A binder for this site on the ribosomal protein eL8/eL30/eS12/Gadd45 domain-containing protein from Eubacteriales faced a mixed chemical problem. The site combined a strand's backbone, able to make hydrogen bonds, with nonpolar side chains and nearby acidic and basic groups. A nanobody was varied against it by a script. All structures and binding outcomes described here were computed, and none was measured.

Target sequence: MTKWRRNCWLMNDRLLSLLGLARRAGRLSLGNDPVLSSMEEGKVKLVLVCPDLSQRTLKGIESRAEAFGVPLVTIEQTMDQVSMSLGKRCGVLALNDEGFARKALTLTKTNGEDLII

Starting nanobody: DVQLVESGGGLVQPGGSLRLSCAASGFTFDDYAMGWFRQAPGKEREFIGAINSSGDRTYYAVSEKGRFTISRDNSKNTLYLQMNSLRPEDTAVYYCAALDPYIIFGRGPEFYDYWGQGTLVTVSS

The predicted pose of the binder on its target:
């Protein structure tokens, strides 16, 4: 992927930009084990899963999110897109802040309306 | 254009059973996880349980203690709630609701985009 094309895509991806900001603020858990740990600590406000996450991992996350009463959403971005934007390849992320979680839910509910004009 | 219409409510004696139906139209039912809620007089709307879009996984509020069963028939665009061993405390208006397609799980009413008007269940001797 060329530098020009990659920067254009990243500038237009509002959810990945929000997750990057949340990570820099210390409010994002990345990966299955850190997300599960954060849920057990009662920190998680929203769990996000990539569409290419394996069904086995998804079922495990669903079961734990249900047990702790934590909302769970699927996002449009693949694990590769998360890797390119956040620097870690993972299919499960958690937002540990109410404000970030509300914004992420809004971006997910609009189904990328703000990404395609 | 989206409609969710609950039916099957009524008066039932304690210990009895009811089966509620929720007929869906105006959207692609198979794409939506669905939930049941209830609201007793003077109380907040309470999550009962949810079922994923394919119908192979169900989630229940802890308080239901195995008395209620959620199912769906995607060929009929219909959601069901089977209620057994009914108690006076189950008296409420029962609502079906459609979960936003990108939300896999959420207990709060804020995660549900479409709502029925409700059906009254009264449990009284």
């Amino acid at each position: 992927m060329t530098k020009w094309r990659r920067n254009c895509w990243l500038m237009n991806d509002r959810l990945l930009s929000l997750l990057g900001l949340a990570r820099r603020a210390g409010r994002l858990s990345l990966g299955n084990d850190p997300v599960l740990s954060s849920m057990e600590e009662g920190k998680v406000k929203l769990v996000l899963v990539c569409p290419d996450l394996s069904q086995r991992t998804l079922k495990g996350i669903e079961s734990r999110a249900e047990a702790f009463g934590v909302p769970l959403v699927t996002i449009e971005q693949t694990m590769d897109q998360v890797s390119m934007s956040l620097g870690k390849r993972c299919g499960v992320l958690a937002l540990n802040d109410e404000g970030f979680a509300r914004k992420a839910l809004t971006l997910t509910k609009t189904n990328g309306e703000d990404l395609i004009i | 254009d989206v409609q969710l219409v609950e039916s099957g409510g009524g008066l039932v004696q304690p210990g009895g059973s009811l089966r509620l139906s929720c007929a869906a139209s105006g959207f692609t039912f198979d794409d939506y996880a669905m939930g049941w809620f209830r609201q007793a007089p003077g109380k907040e709307r309470e999550f009962i349980g949810a079922i994923n879009s394919s119908g192979d996984r169900t989630y229940y509020a802890v308080s239901e203690k195995g008395r209620f069963t959620i199912s769906r028939d995607n060929s009929k665009n219909t959601l069901y709630l089977q209620m057994n061993s009914l108690r006076p405390e189950d008296t409420a208006v029962y609502y079906c609701a459609a979960l936003d397609p990108y939300i896999i799980f959420g207990r709060g009413p804020e995660f549900y985009d479409y709502w029925g008007q409700g059906t009254l269940v009264t449990v009284s001797s």

Numbering is sequential along each chain and follows no antibody scheme. Substituted residues always belong to the binder, and the partners they touch to the target.

The first design combined Asp100Asn and Tyr102Arg in the CDR3 loop. Asp100 had rested against the target's Lys109, while Tyr102 had paired backbones with Thr74, hydrogen-bonded to Glu76 and touched Thr108. The result was a far better predicted binder, and both substitutions were carried forward. Asn100 stayed against Lys109. Arg102 kept the Thr74 and Thr108 contacts, formed a salt bridge with Glu76 and hydrogen-bonded to Asn111. Charge pairing plausibly helped, although neither substitution was tested alone.

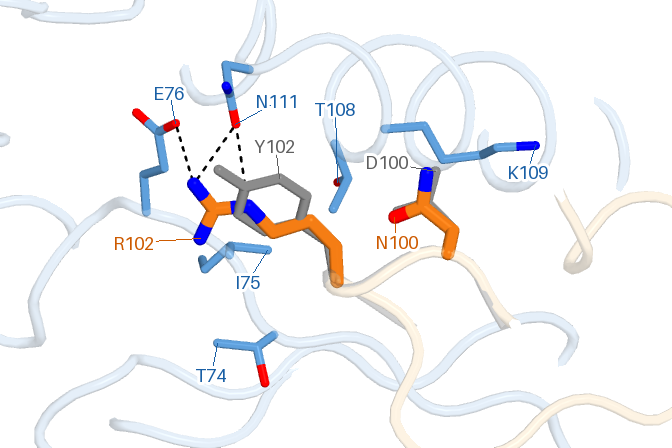
Tyr102Arg and Asp100Asn near the target's Glu76, Lys109 and Asn111, with old side chains in gray, new ones in orange and target residues in blue. Here and below, any dashes link polar atoms that lie close in one sampled model; the text follows the consensus of the predictions, so the two can differ.

Arg57Phe replaced a CDR2 residue that had formed a salt bridge with the target's Glu62, and Gly106Ser altered one that had grazed Pro71. By the model, this design was far less likely to bind than the best design so far, and it could not be placed reliably. Phenylalanine could not pair with a carboxylate, and serine may have constrained the loop.

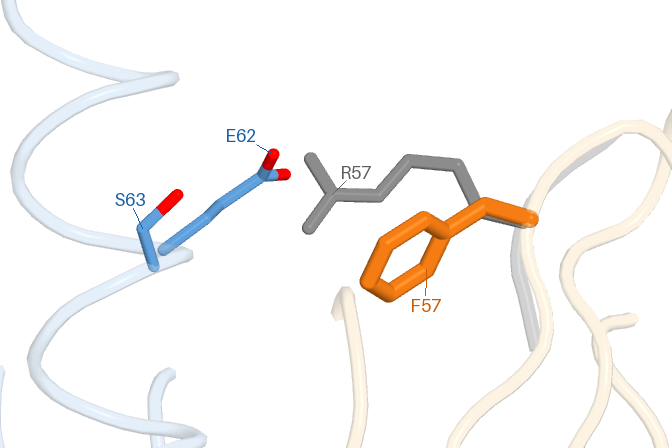
Arg57Phe, laid onto the earlier design's pose, near the target's Glu62 and Ser63.

Arg102Lys changed the partner of the target's Glu76 and Asn111, while Gly106Lys put a long side chain beside Pro71. The pair was predicted to be severely damaging, and the binding geometry became uncertain. Lysine kept the charge at 102 but may have missed arginine's reach and hydrogen bonds, or position 106 may have lacked room.

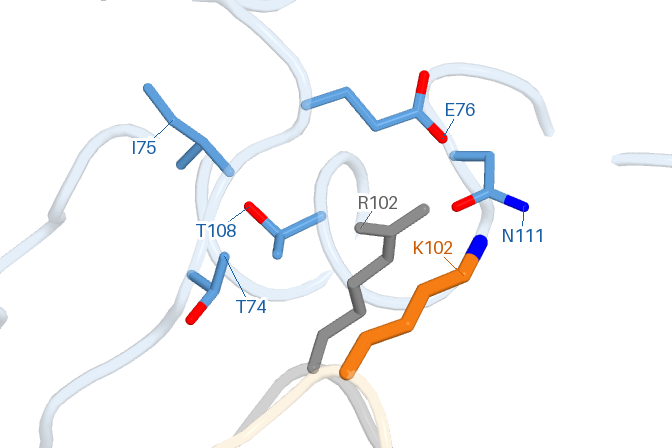
Arg102Lys, laid onto the earlier design's pose, near the target's Glu76 and Asn111.

Arg102His altered the same partner of Glu76, and Arg107Tyr replaced a hydrogen-bond donor to the backbone of the target's Glu66. This was a much poorer predicted binder, with no dependable model of its complex. Histidine, shorter and mostly neutral, probably could not sustain the salt bridge, though the tyrosine may also have contributed.

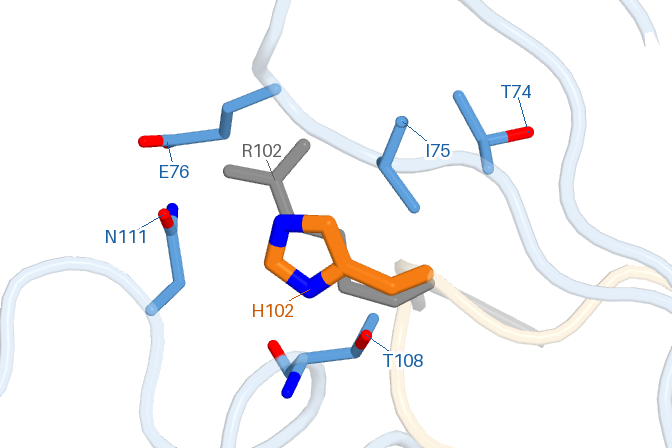
Arg102His with the target's Thr74, Glu76 and Asn111.

Ile104Gln came with Asp113Trp. Ile104 had lain against the target's Glu62 and Leu72 and paired backbones with Leu72, whereas Asp113, originally in a salt bridge with Lys109, now only brushed it. The substitutions were expected to hurt greatly, and the model found no convincing placement. A polar amide may have been costly to bury beside leucine, and the bulky tryptophan could have added to the cost.

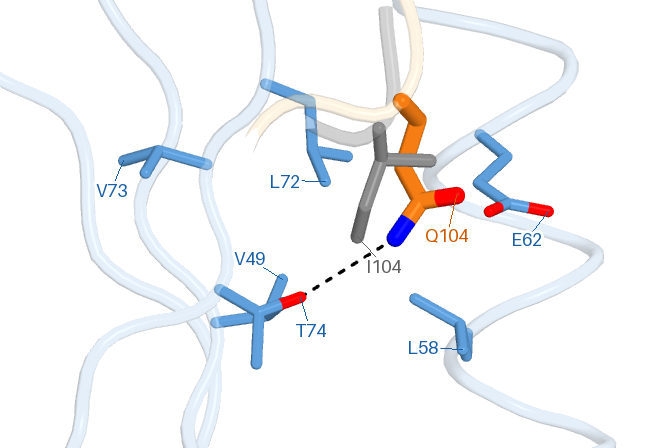
Ile104Gln with the target's Leu58, Glu62 and Leu72.

Phe111Ser removed a ring that had covered the target's Pro71 and Leu105, and Asp113Trp again replaced the aspartate near Lys109. Predicted binding fell sharply, leaving the new contacts unresolved. Serine probably left that nonpolar patch uncovered, but the tryptophan shared with the previous design could have accounted for both results.

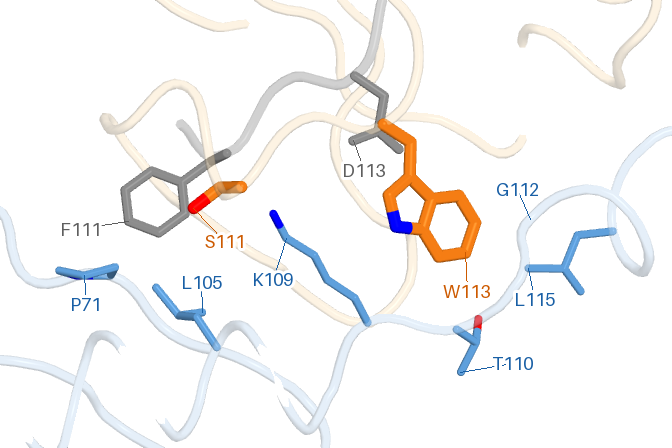
Phe111Ser and Asp113Trp with the target's Pro71, Leu105 and Lys109.

Tyr59Ser and Phe105Thr exchanged rings for small hydroxyl-bearing side chains. Tyr59 had leaned on the target's Glu66, and Phe105 had spanned Ala65, Glu66, Gly69 and Val70 while pairing backbones with Leu72. The design was a poorer predicted binder. Ser59 hydrogen-bonded to Glu66, and Thr105 kept the pairing while adding hydrogen bonds to the Val70 and Leu72 backbone. The binder's Arg107 traded its hydrogen bond to Glu66 for a salt bridge. These polar gains apparently did not repay the lost aromatic packing.

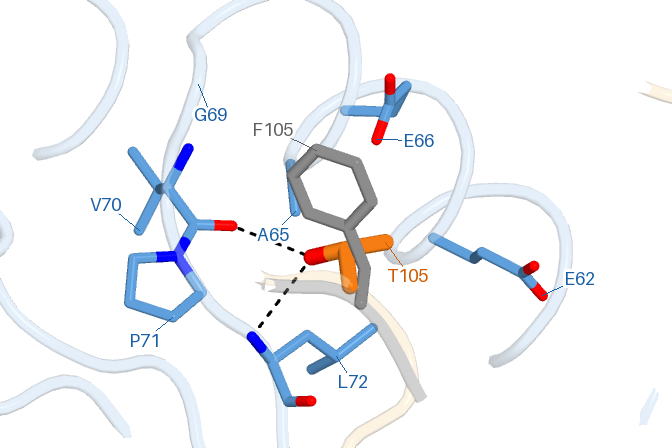
Phe105Thr with the target's Ala65, Glu66, Val70 and Leu72.

Ile104Thr shortened the side chain lying on the target's Glu62 and Leu72, and Glu110Arg reversed the charge of a residue whose backbone had hydrogen-bonded to Lys109. The model rated binding far less likely and offered no trustworthy arrangement. Reduced nonpolar contact at 104 and repulsion from the lysine were both plausible causes.

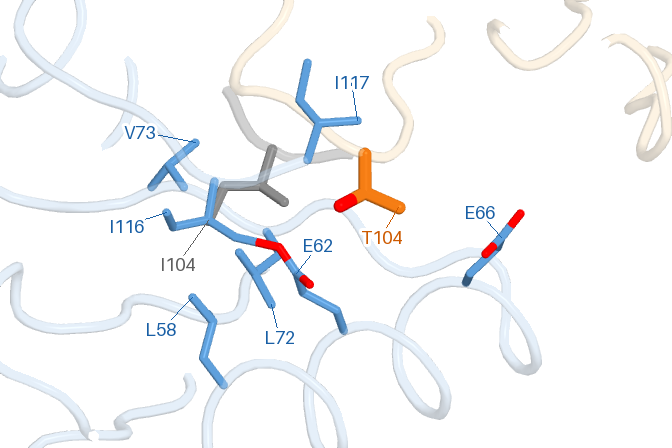
Ile104Thr with the target's Leu58, Glu62 and Leu72.

Arg107Glu and Asp113Lys each reversed a charge. Arg107 had bonded to the backbone of the target's Glu66, and Asp113 had sat at the fringe of Lys109. Together they were expected to hurt. Glu107 merely skimmed Gly69, as Lys113 did the target's Asp114. The binder's Arg57 gained a salt bridge with Glu66, but its Asn100 lost contact with Lys109. Each new charge may have been disfavored by a like charge nearby.

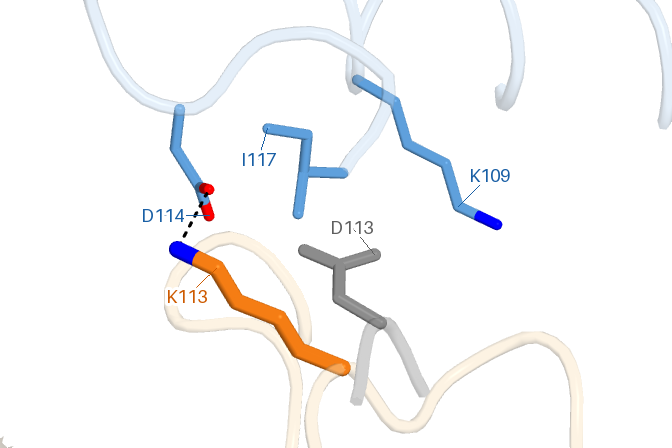
Asp113Lys with the target's Lys109, Asp114 and Ile117.

Phe105Glu replaced the ring lying across the target's Ala65, Glu66, Gly69 and Val70, and Asp113Tyr changed the marginal neighbor of Lys109. The combination was predicted to be highly damaging, and no clear binding mode emerged. A carboxylate at 105 would probably have lost the packing and been repelled by Glu66, though the tyrosine's share was unknown.

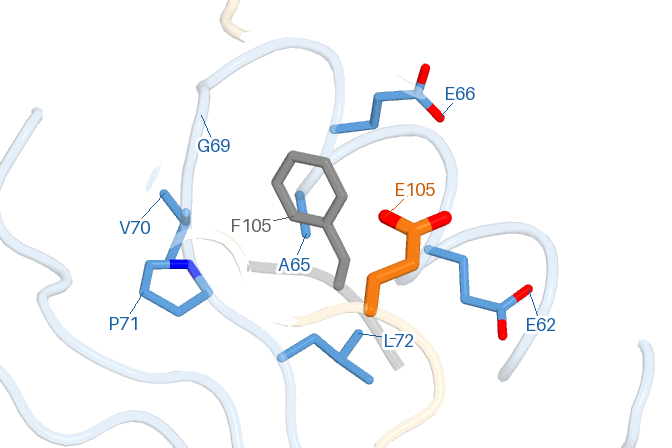
Phe105Glu with the target's Ala65, Glu66, Gly69 and Val70.

Arg57Ala truncated the salt-bridge partner of the target's Glu62, and Asn100Pro changed the residue resting on Lys109. This design was a far poorer predicted binder. Ala57 made no lasting contact. Pro100 still met Lys109, now joined by the binder's Ile103, while its Phe105 lost contact with Ala65. The missing salt bridge, a loop reshaped by proline, or both could have been responsible.

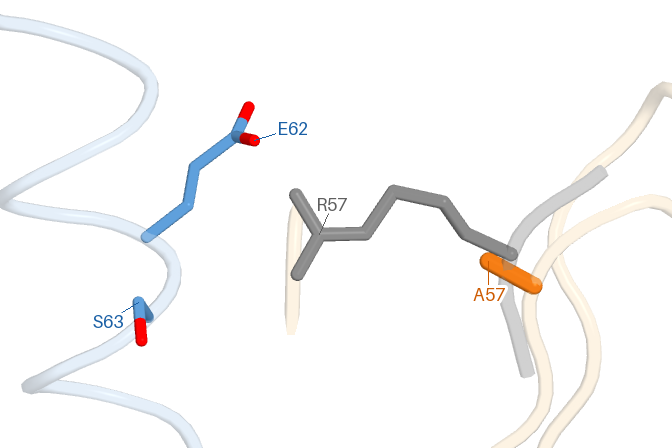
Arg57Ala with the target's Glu62 and Ser63.

Ile103Val trimmed the side chain touching the target's Val73, and Phe105Tyr added a hydroxyl to the ring over Ala65, Glu66, Gly69 and Val70. The pair was predicted to be advantageous, and this became the best design so far. Both new residues kept their predecessors' contacts. The binder's Ile104 gained contact with Thr74, while its Arg107 lost the hydrogen bond to Glu66. The loop may have settled more comfortably, but the contacts did not show which substitution mattered.

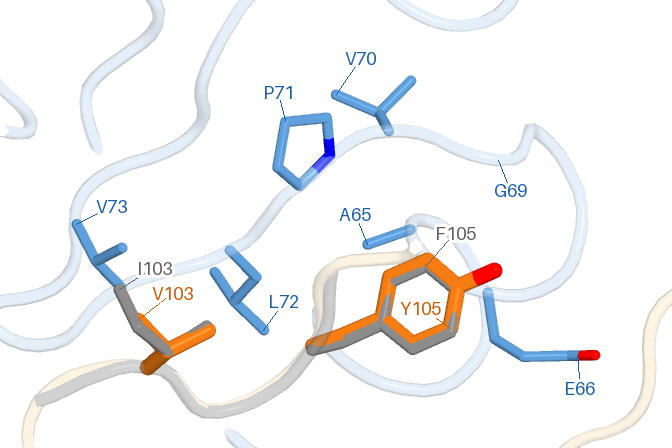
Phe105Tyr and Ile103Val with the target's Ala65, Glu66, Val70 and Val73.

Ile104Met was paired with Glu110Gln. Ile104 now touched the target's Glu62, Leu72, Val73 and Thr74, and the backbone of Glu110 still bonded to Lys109. The substitutions were expected to hurt badly, and the complex could not be modelled with confidence. Methionine was nonpolar too, so isoleucine's branched shape may have mattered, as may the negative charge near Lys109.

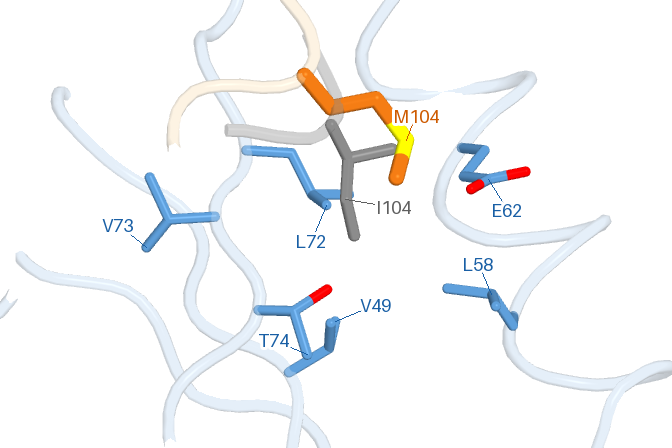
Ile104Met with the target's Glu62, Leu72, Val73 and Thr74.

Ala33Gly in CDR1 and Tyr112Phe in CDR3 changed residues that had made no persistent contact with the target. By the model, this design was more likely to bind, and both substitutions were kept. Neither new residue engaged the target, and the binder's Ile104 lost its contact with Thr74. The contacts did not explain the gain, which may have arisen from the loops' own conformation.

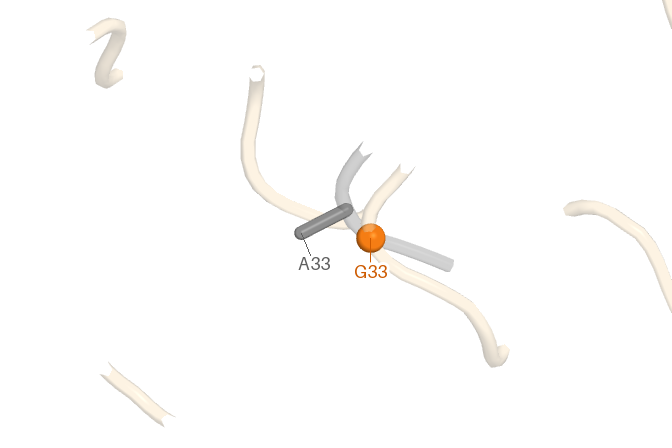
Ala33Gly, with no target residue close enough to be drawn.

Tyr59Ile and Asp113Arg replaced residues that were by then in only glancing contact with the target's Glu66 and Lys109, respectively. The outcome was a much poorer predicted binder. Ile59 still grazed Glu66, and Arg113 found no stable partner. Elsewhere in the binder, Arg57 lost its salt bridge with Glu62, Asn100 its contact with Lys109, and Arg102 its packing against Thr74. Peripheral changes thus seemed to have disturbed the wider interface.

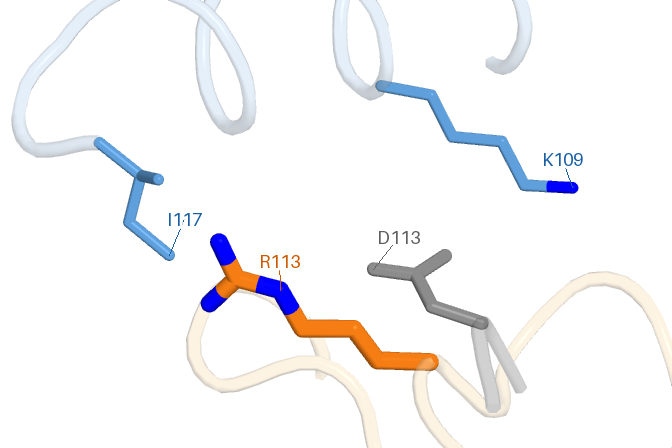
Asp113Arg with the target's Lys109 and Ile117.

Asn100Tyr enlarged the residue against the target's Lys109, while Tyr105Gly removed the ring spanning Ala65, Glu66, Gly69 and Val70. These changes were predicted to be very damaging, and the binder's position was left in doubt. Glycine probably sacrificed packing and loosened the backbone paired with Leu72, and tyrosine may have crowded position 100.

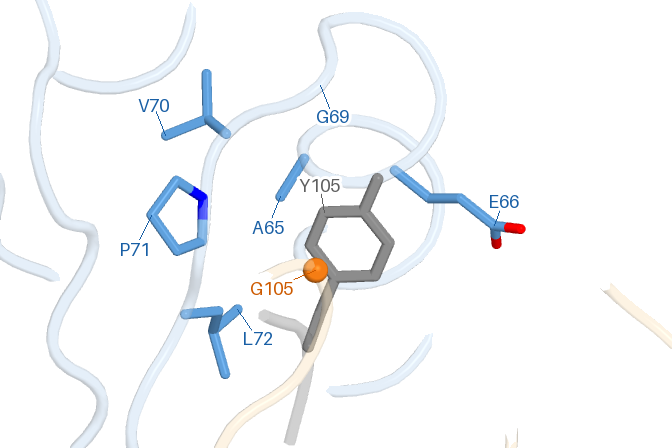
Tyr105Gly with the target's Ala65, Glu66, Val70 and Leu72.

Asn100Tyr, again beside the target's Lys109, was combined with Arg102Gln, at the residue that had engaged Thr74, Glu76, Thr108 and Asn111. Binding was far less likely by the model, which gave no reliable contacts. Neutral glutamine could not have kept the salt bridge, but the recurring tyrosine was also a possible cause.

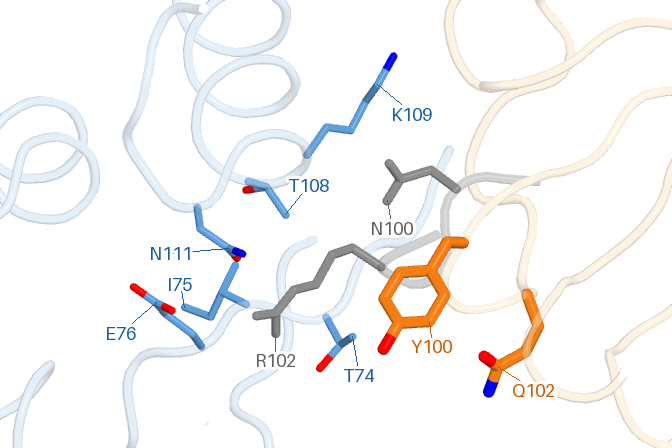
Arg102Gln and Asn100Tyr, laid onto the earlier design's pose, near the target's Glu76, Lys109 and Asn111.

The best design overall carried Ala33Gly, Asp100Asn, Tyr102Arg, Ile103Val, Phe105Tyr and Tyr112Phe. It was a far better predicted binder than the starting nanobody, and its interface was modelled with confidence.

Final nanobody: DVQLVESGGGLVQPGGSLRLSCAASGFTFDDYGMGWFRQAPGKEREFIGAINSSGDRTYYAVSEKGRFTISRDNSKNTLYLQMNSLRPEDTAVYYCAALNPRVIYGRGPEFFDYWGQGTLVTVSS

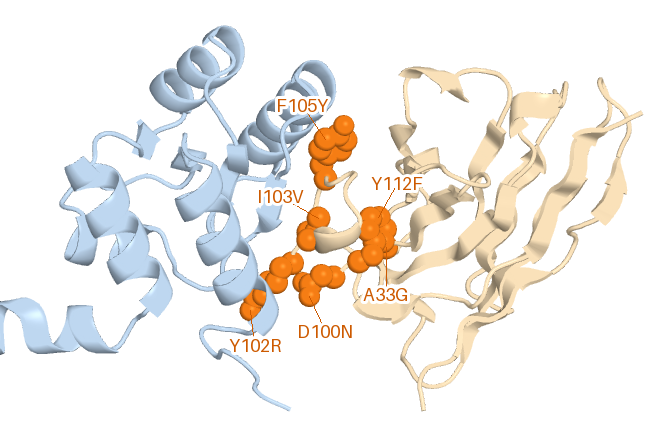
The whole final complex, with the target in pale blue, the binder in pale orange and side chains that differ from the start as orange spheres.

The predictions favored a binder whose CDR3 residues 102 to 105 lay along the target's strand and paired backbones with Leu72 and Thr74. The preferred side chains were arginine at 102 for Glu76 and Asn111, a small branched nonpolar residue at 103 for Val73, isoleucine at 104 against Glu62 and Leu72, and an aromatic ring at 105 over Ala65, Glu66, Gly69 and Val70. Around this core, they favored the binder's Arg57 opposite Glu62 and Glu66, its Phe111 on Pro71 and Leu105, and its Asn100 and Glu110 beside Lys109.

The predictions argued against replacing the binder's Arg57, Arg102, Ile104 or Gly106, removing the rings at 105 or 111, or placing proline or tyrosine at 100. Every design that changed its Tyr59, Arg107, Glu110 or Asp113 also fared worse, even where the contact had been slight. Because substitutions always came in pairs, each preference for a single position remained an inference.